# Mutating a nanobody against an ACT domain-containing protein

The target is an ACT domain-containing protein from unclassified Elusimicrobiota.

Target sequence: MATQKKECYRTSIVFSLKDKVGALLSALKSFKKYRINLTRIVSRPDINKEWEYIFFIEIEGKKDSPNVKKALSELKSNTCSIYVLGTYPLKIV

Starting nanobody, numbered sequentially along the chain: QVQLVETGGGLVQPGGSLRLSCTASGFTVSNYFMTWYRQAPGKQRELVAVILDIDNYPNYTDSVRGRFTISRDNTKNMVYLQMNSLKPEDTAVYYCNVLNYNSWGQGTQVTVSS

Predicted complex (target, then binder):
Amino acid sequence: MATQKKECYRTSIVFSLKDKVGALLSALKSFKKYRINLTRIVSRPDINKEWEYIFFIEIEGKKDSPNVKKALSELKSNTCSIYVLGTYPLKIV
Amino acid sequence: QVQLVETGGGLVQPGGSLRLSCTASGFTVSNYFMTWYRQAPGKQRELVAVILDIDNYPNYTDSVRGRFTISRDNTKNMVYLQMNSLKPEDTAVYYCNVLNYNSWGQGTQVTVSS
Repeated sequence: MATQKKECYRTSIVFSLKDKVGALLSALKSFKKYRINLTRIVSRPDINKEWEYIFFIEIEGKKDSPNVKKALSELKSNTCSIYVLGTYPLKIV
Repeated sequence: QVQLVETGGGLVQPGGSLRLSCTASGFTVSNYFMTWYRQAPGKQRELVAVILDIDNYPNYTDSVRGRFTISRDNTKNMVYLQMNSLKPEDTAVYYCNVLNYNSWGQGTQVTVSS
């Protein structure tokens, strides 16, 4: 497994959540459910809504794969807004 | 109070380059995810690029990845989009914004014409 050379794909997503207890955990539960690893998460406050935050995440997998599609569908139902930026290969060193 | 002024657009041949600038006022760009969007005639506005906080991690939609570079100058409160290897399909009005903000500047027209 670790010695195989193959491209890993990443998908980048931005989404917004209200700033309340458990909101991030609830939004991200789908990635655990569908066994999708997150490789980056960063947040910033929403400039026009003092109770919302914007999150950027990077996940392993292609946006068109069945498990990622299911995870993103569930994420969408738990977010105020969502953008899927795209899927790209990551060079394996 | 939030204002965004886009400049640097123009007419360019395919394969050419342009550098767009965004002057922001009423907020500090380093506190937010800054973005570029574009809107071609008859199309919905689409996200093109985002730059995360002070670690300067950029990300792009697949159509521009490898050709466009988003950056910012926090001392000038400015955001940039370097556009290389331009194609006719890049023709659009380009807007910068704070991610998820619903008020827009005038934009700057980029026209890539053979």

All structures and binding outcomes here are computed predictions, untested by experiment.

## Design 1: F33H+Y57F

What happens with histidine at binder position 33 in CDR1 and phenylalanine at 57 in CDR2?

Result: Predicted affinity is lower, and the starting sequence remains the working design. Binder Phe33 lies against target Val42, Ser43, Arg44, Ile54, Phe55 and Phe56, while binder Tyr57 hydrogen-bonds to target Glu58. The mutant cannot be placed reliably, so its contacts explain nothing.

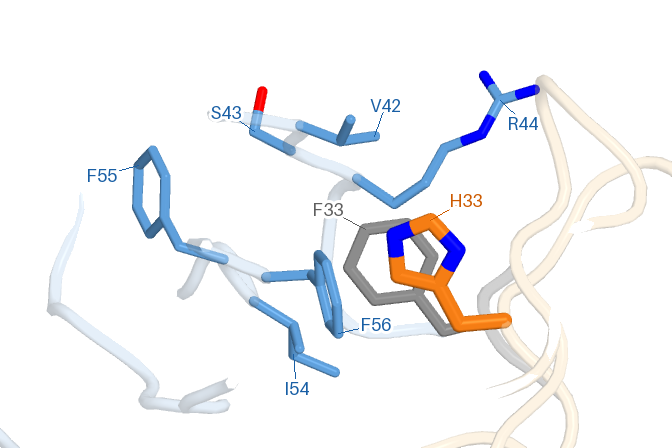
F33H near target Val42, Ile54 and Phe56, with the old side chain gray, the new one orange and target residues blue. Dashes in these pictures mark polar contacts in a single prediction; the text goes by what most predictions agree on, which may be fewer bonds.

## Design 2: F33W+V98D

How does tryptophan at 33 fare alongside aspartate at 98 in CDR3?

Result: The score is essentially unchanged, and neither mutation is kept. Binder Trp33 covers the same target residues as phenylalanine, suggesting room for a larger ring. Binder Asp98 gives up valine's contact with target Ile47, which binder Phe27 also leaves.

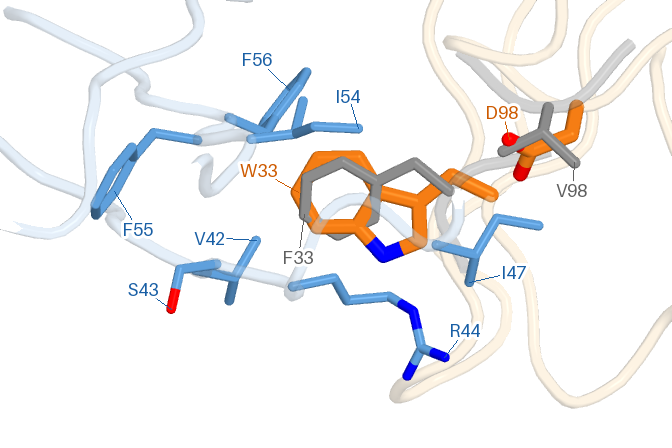
F33W+V98D with target Val42, Ile47 and Phe56.

## Design 3: F33N+Y57F

What if position 33 takes asparagine, again with phenylalanine at 57?

Result: This is a predicted loss, and the working design stands. Again no dependable binding mode emerges. A small polar amide is probably a poor substitute for a ring on this largely hydrophobic patch, but Y57F could also contribute.

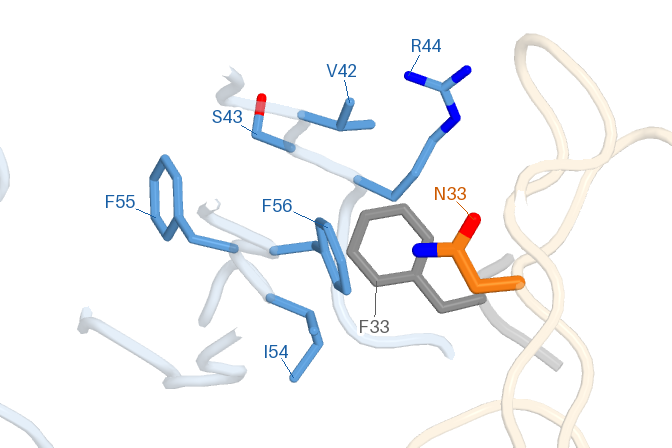
F33N with target Val42, Ile54 and Phe56.

## Design 4: Y32F+N102G

Does it matter if CDR1 sheds a hydroxyl and CDR3 a side chain?

Result: Predicted affinity holds level, and the pair is set aside. Binder Phe32 rests on target Ile47 as tyrosine does, so the hydroxyl appears dispensable. Binder Asn102 only grazes target Asn48, leaving little for glycine to lose.

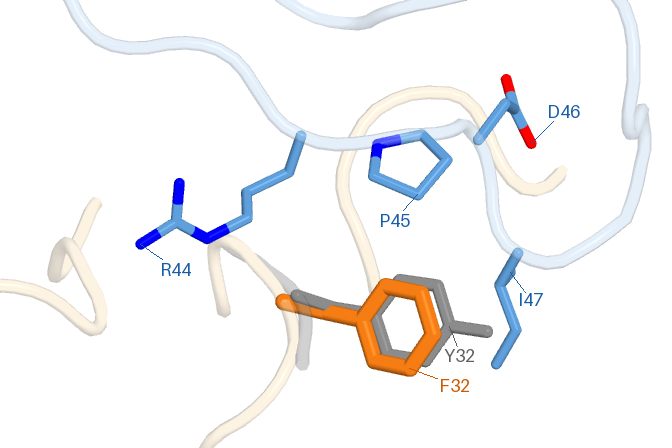
Y32F beside target Pro45, Asp46 and Ile47.

## Design 5: N100S+Y101N

What do two smaller polar side chains do in CDR3?

Result: The design is superior by the score and becomes the working design. Binder Asn101 keeps tyrosine's contact with target Ile47 and adds a hydrogen bond to target Asn48. Binder Ser100 gives up asparagine's hydrogen bonds to target Asp46 and Ser81 in this model. The new bond may outweigh that sacrifice, though neither mutation is tested alone.

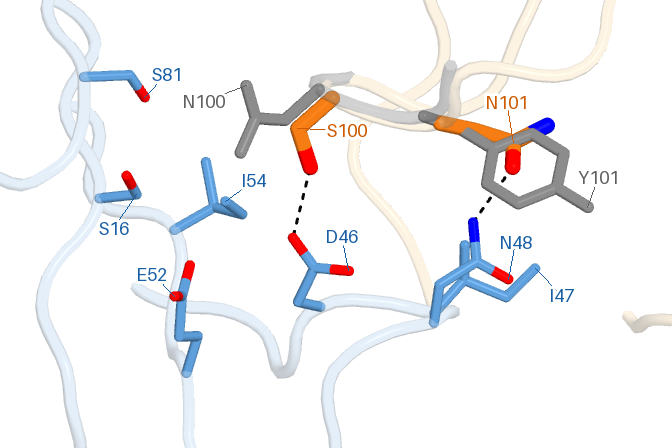
N100S+Y101N with target Asp46, Ile47, Asn48 and Ser81.

## Design 6: D53E+Y57F

In CDR2, what comes of a longer acid at 53 and phenylalanine at 57?

Result: Predicted affinity falls, so both are dropped. Binder Glu53 forms a salt bridge with target Arg44, which aspartate merely touches in the working design. Binder Phe57 stays against target Arg40 but loses Phe56 and Glu58. Without a hydroxyl it cannot hydrogen-bond to that glutamate, a plausible source of the loss.

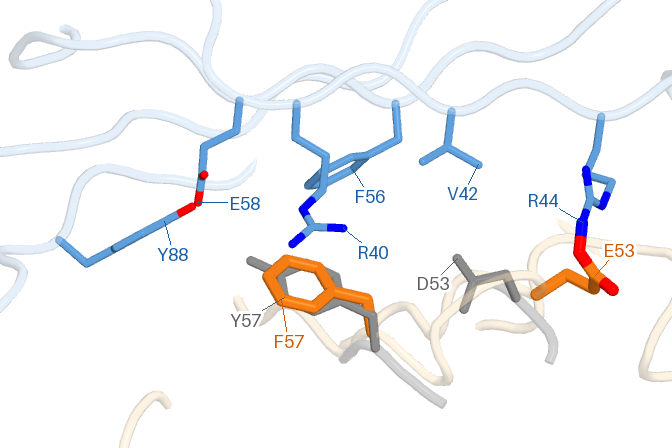
D53E+Y57F with target Arg40, Arg44, Phe56 and Glu58.

## Design 7: N31D+L99A

How does an acid in CDR1 combine with alanine at 99 in CDR3?

Result: The score barely moves, and the working design stays. Binder residue 31 only brushes target Arg44 in either form. Binder Ala99 trades leucine's contacts with target Val14 and Ile54 for Asp46, while framework Tyr37 reaches target Tyr83. Leucine may contribute little here, or the new contacts may compensate.

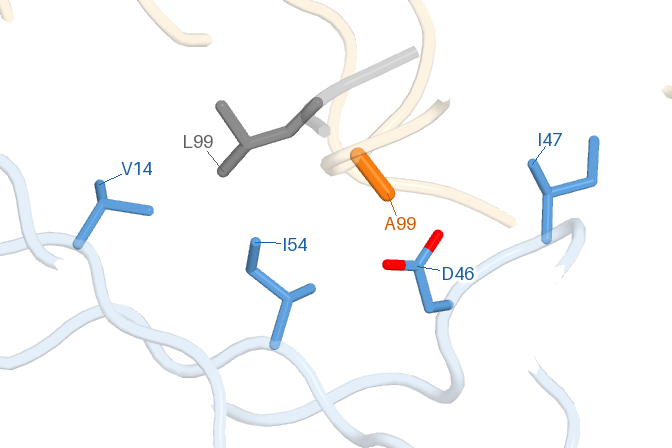
L99A with target Val14, Asp46 and Ile54.

## Design 8: F27Q+L99F

What if CDR1 gives up a ring at 27 and CDR3 acquires one at 99?

Result: This pair brings a predicted gain and is carried forward. Binder Phe99 retains target Val14 and Ile54 and extends to Phe15 and Tyr83, which binder Tyr37 also meets. Binder Gln27 still touches target Ile47. Fuller coverage of the hydrophobic strand surface is the likeliest explanation, though the two mutations share the result.

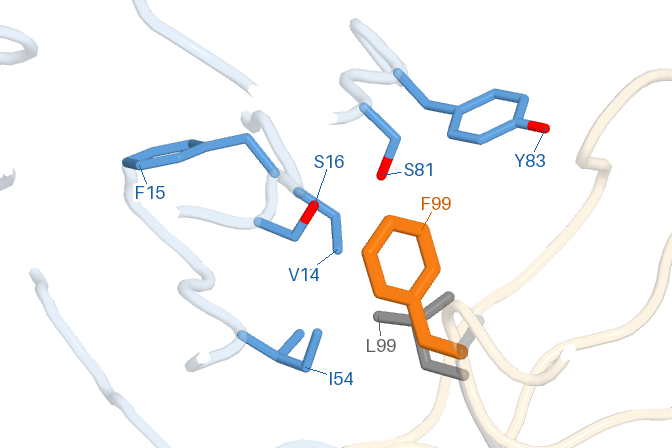
L99F among target Val14, Phe15, Ile54 and Tyr83.

## Design 9: I54G+F99L

What follows from glycine at 54 in CDR2 and a return to leucine at 99?

Result: The design is inferior by the score and is discarded. Binder Gly54 has no side chain to replace isoleucine against target Val42 and Arg44. Binder Leu99 falls short of target Phe15 and Tyr83. Both mutations reduce packing, so either could be responsible.

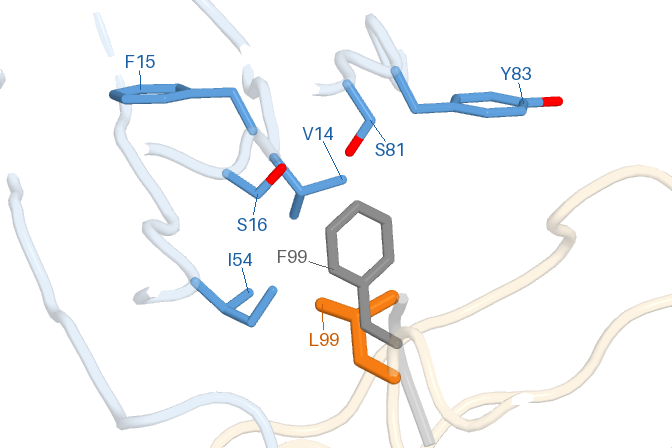
F99L with target Val14, Phe15, Ile54 and Tyr83.

## Design 10: Y32K+Y57R

How do positive charges fare in place of tyrosines in CDR1 and CDR2?

Result: Predicted affinity is far lower, and neither is adopted. Binder Lys32 still touches target Ile47, but binder Val2 and Asn101 no longer do. Binder Arg57 forms a salt bridge with target Glu58, yet sits near the positive target Arg40 and abandons Phe56. Repulsion and lost packing probably outweigh the bridge.

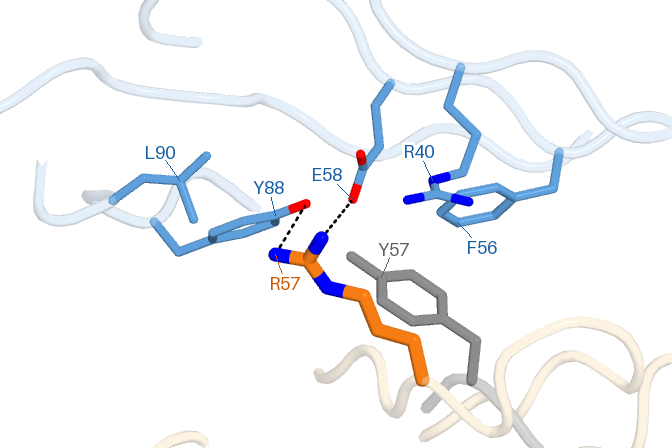
Y57R with target Arg40, Phe56 and Glu58.

## Design 11: F33W+S100A

What does tryptophan at 33 do when paired with alanine at 100?

Result: A predicted loss leaves the working design in place. Binder Trp33 keeps phenylalanine's contacts and adds target Ser43. Binder Ala100 cannot make the hydrogen bond to target Asp46 that serine shows in the current model, and binder Val2 and Gln27 slip off target Ile47. Since tryptophan appears tolerated in design 2, suspicion leans toward alanine.

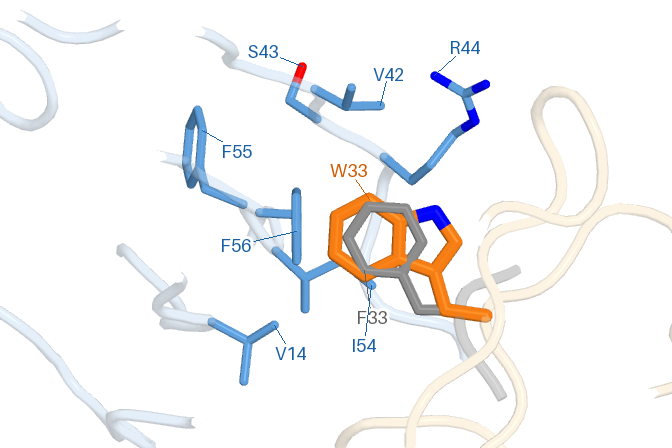
F33W with target Val42, Ser43, Ile54 and Phe56.

## Design 12: Y57H+S100D

What about histidine at 57 with aspartate at 100?

Result: The pair is inferior by the score and is not retained. Binder His57 stays on target Arg40 and Phe56 but loses Glu58. Binder Asp100 gains a salt bridge and backbone hydrogen bond with target Lys49, and a hydrogen bond to Ser81. It also brings negative charge close to target Asp46, which may offset those additions.

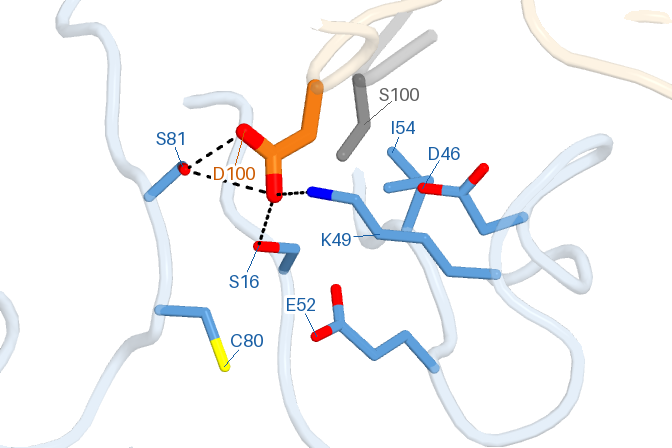
S100D with target Asp46, Lys49 and Ser81.

## Design 13: I54F+Y57M

What happens when CDR2 gains a ring at 54 and gives one up at 57?

Result: Predicted affinity is lower, and the working design is unchanged. Binder Phe54 finds no stable contact where isoleucine meets target Val42 and Arg44. Binder Met57 keeps only target Arg40, losing Phe56 and Glu58. Hydrophobicity alone seems insufficient without the matching shape.

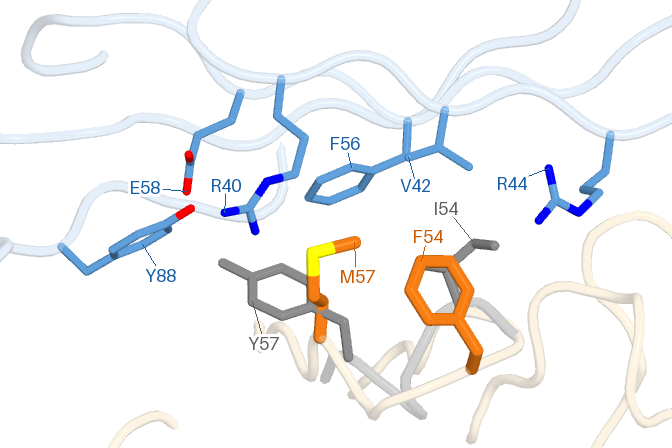
I54F+Y57M with target Arg40, Val42, Arg44 and Phe56.

## Design 14: F33H+F99L

How does the binder respond to histidine at 33 and leucine at 99?

Result: The predicted loss is large, and both mutations are rejected. Binder His33 holds only target Val42, releasing Arg44, Ile54, Phe55 and Phe56. Binder Leu99 again misses target Phe15 and Tyr83. Weakening neighboring parts of the hydrophobic core together may explain the size of the drop.

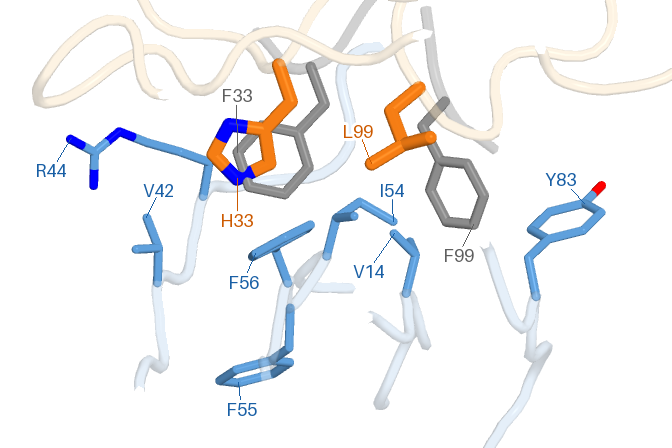
F33H+F99L with target Val14, Val42, Phe56 and Tyr83.

## Design 15: N59I+N101R

What if asparagines in CDR2 and CDR3 become isoleucine and arginine?

Result: This design is far inferior by the score and goes no further. Binder Ile59 still lies against target Phe56 and Leu85 but cannot reproduce the hydrogen bonds to Ser12 and Tyr88. Binder Arg101 touches target Ile47 and Asn48 without bonding to the latter. Both amides appear to offer more than simple packing.

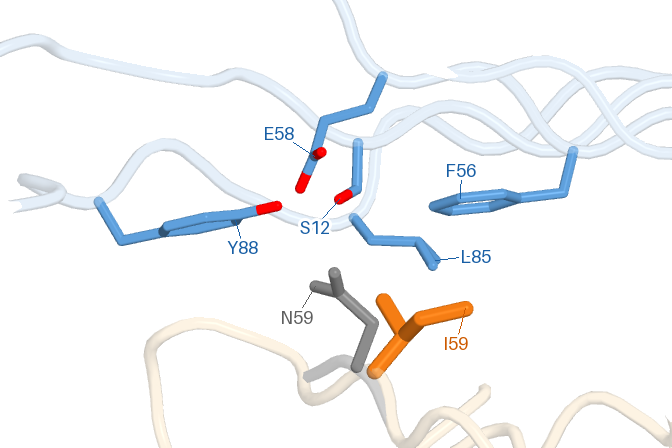
N59I with target Ser12, Phe56, Leu85 and Tyr88.

## Design 16: Y57F+N101Y

How does phenylalanine at 57 combine with the original tyrosine at 101?

Result: Predicted affinity declines, so the working design stands. Binder Phe57 remains on target Arg40 and Phe56, and binder Tyr101 on target Ile47 and Asn48. The hydrogen bonds to target Glu58 and Asn48 both disappear, as does binder Val50's contact with target Phe56. The pattern again suggests that these polar links matter.

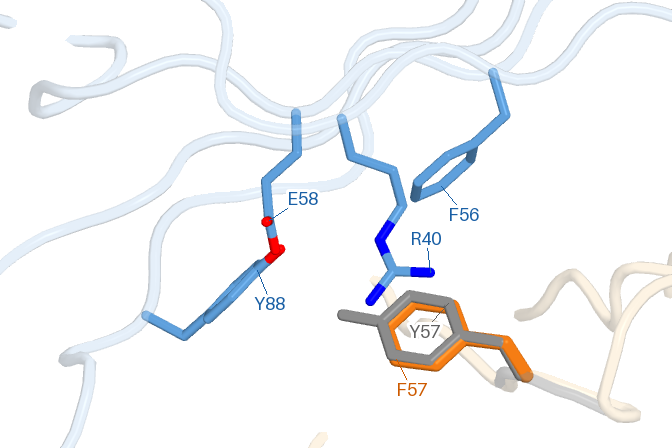
Y57F with target Arg40, Phe56 and Glu58.

## Design 17: L52N+Y57R

What comes of asparagine at 52 and arginine at 57, both in CDR2?

Result: Predicted affinity drops sharply, and the pair is discarded. Binder Asn52 loses leucine's hold on target Val42 and Phe56. Binder Arg57 again bridges to target Glu58 while crowding the like-charged Arg40. With binder Val50 also shifting away, target Phe56 loses much of its cover, probably a major cost.

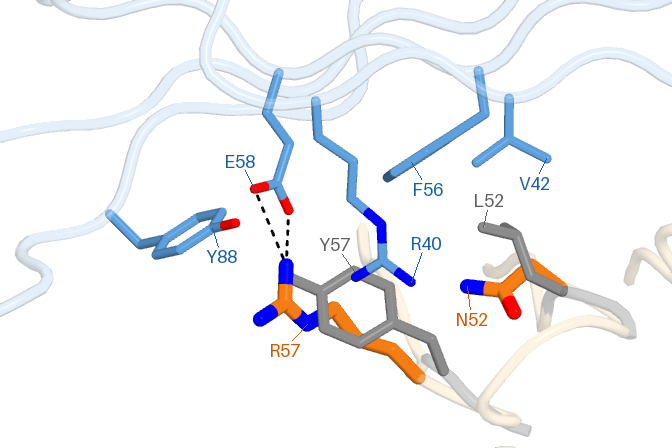
L52N+Y57R with target Arg40, Val42, Phe56 and Glu58.

## Design 18: F99Y+S100N

What happens in CDR3 with tyrosine at 99 and the original asparagine at 100?

Result: Predicted affinity is higher, making this the working design. Binder Tyr99 preserves phenylalanine's packing and adds a hydrogen bond to target Ser81. Binder Asn100 touches target Ile54 and hydrogen-bonds to Asp46, Glu52 and Ser81, with a backbone hydrogen bond to Lys49. A neutral amide can both donate and accept bonds, which seems to suit this mixture of charges. Its return also hints that Y101N drove the gain in design 5.

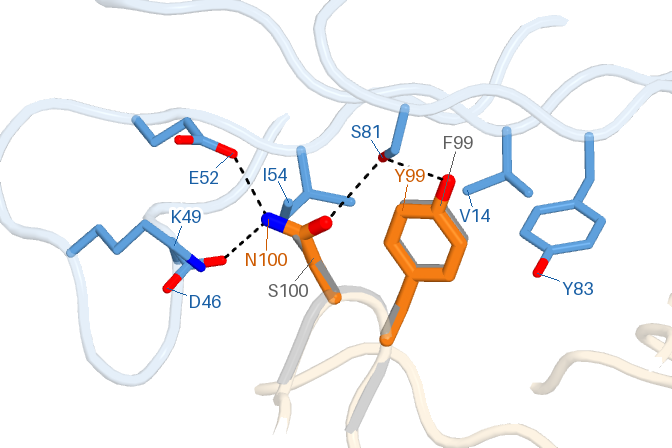
F99Y+S100N with target Asp46, Lys49, Glu52, Ser81 and Tyr83.

## Design 19: Y32L+Y57E

How do leucine at 32 and glutamate at 57 compare with the tyrosines?

Result: The outcome is a large predicted loss, and neither is kept. Binder Leu32 maintains contact with target Ile47. Binder Glu57 forms a salt bridge with target Arg40 but loses Phe56 and Glu58. As with arginine, pairing with one of the target's opposite charges apparently cannot replace tyrosine's ring and hydroxyl.

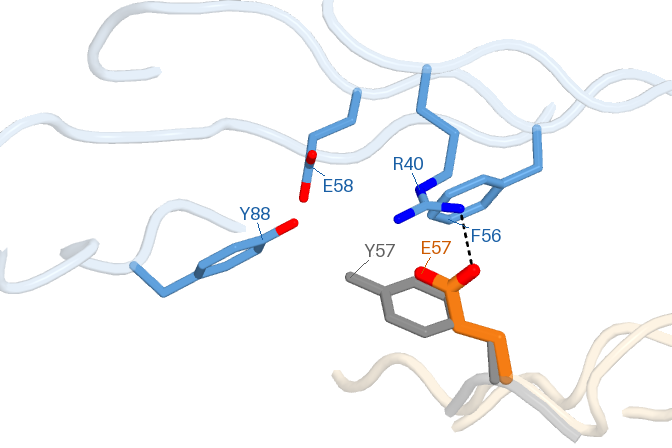
Y57E with target Arg40, Phe56 and Glu58.

## The final design

Design 18 is the best overall, far superior to the start by the score and with a confidently modelled interface. Its net mutations are F27Q+L99Y+Y101N.

Final sequence: QVQLVETGGGLVQPGGSLRLSCTASGQTVSNYFMTWYRQAPGKQRELVAVILDIDNYPNYTDSVRGRFTISRDNTKNMVYLQMNSLKPEDTAVYYCNVYNNNSWGQGTQVTVSS

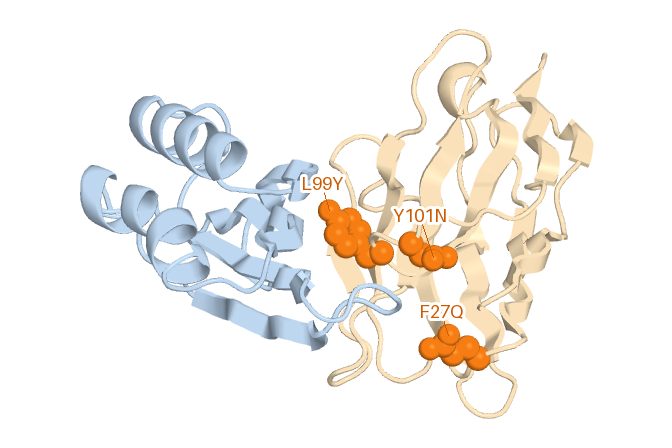
The final complex, with the target pale blue, the binder pale orange and side chains that differ from the start as orange spheres.

## What this target wants from a binder

The predictions favor hydrophobic cover for the target's strands. Binder Phe33 lies over target Val42, Ile54 and Phe56, supported on that patch by binder Val50, Leu52 and Ile54. An aromatic at binder 99, preferably the tyrosine paired with Asn100, reaches target Val14, Phe15 and Tyr83.

Around this core, they favor neutral hydrogen-bonding side chains: binder Tyr57 for target Glu58, Asn59 for target Ser12 and Tyr88, Asn100 for target Asp46, Glu52 and Ser81, and Asn101 for target Asn48. Binder positions 27, 31 and 102 appear more permissive.

The predictions disfavor histidine or asparagine at binder 33, loss of packing at 52 or 54, and above all a charge at 57. Every design replacing Tyr57 scores lower, even with a new salt bridge. Because mutations always come in pairs, these preferences for individual positions remain inferences.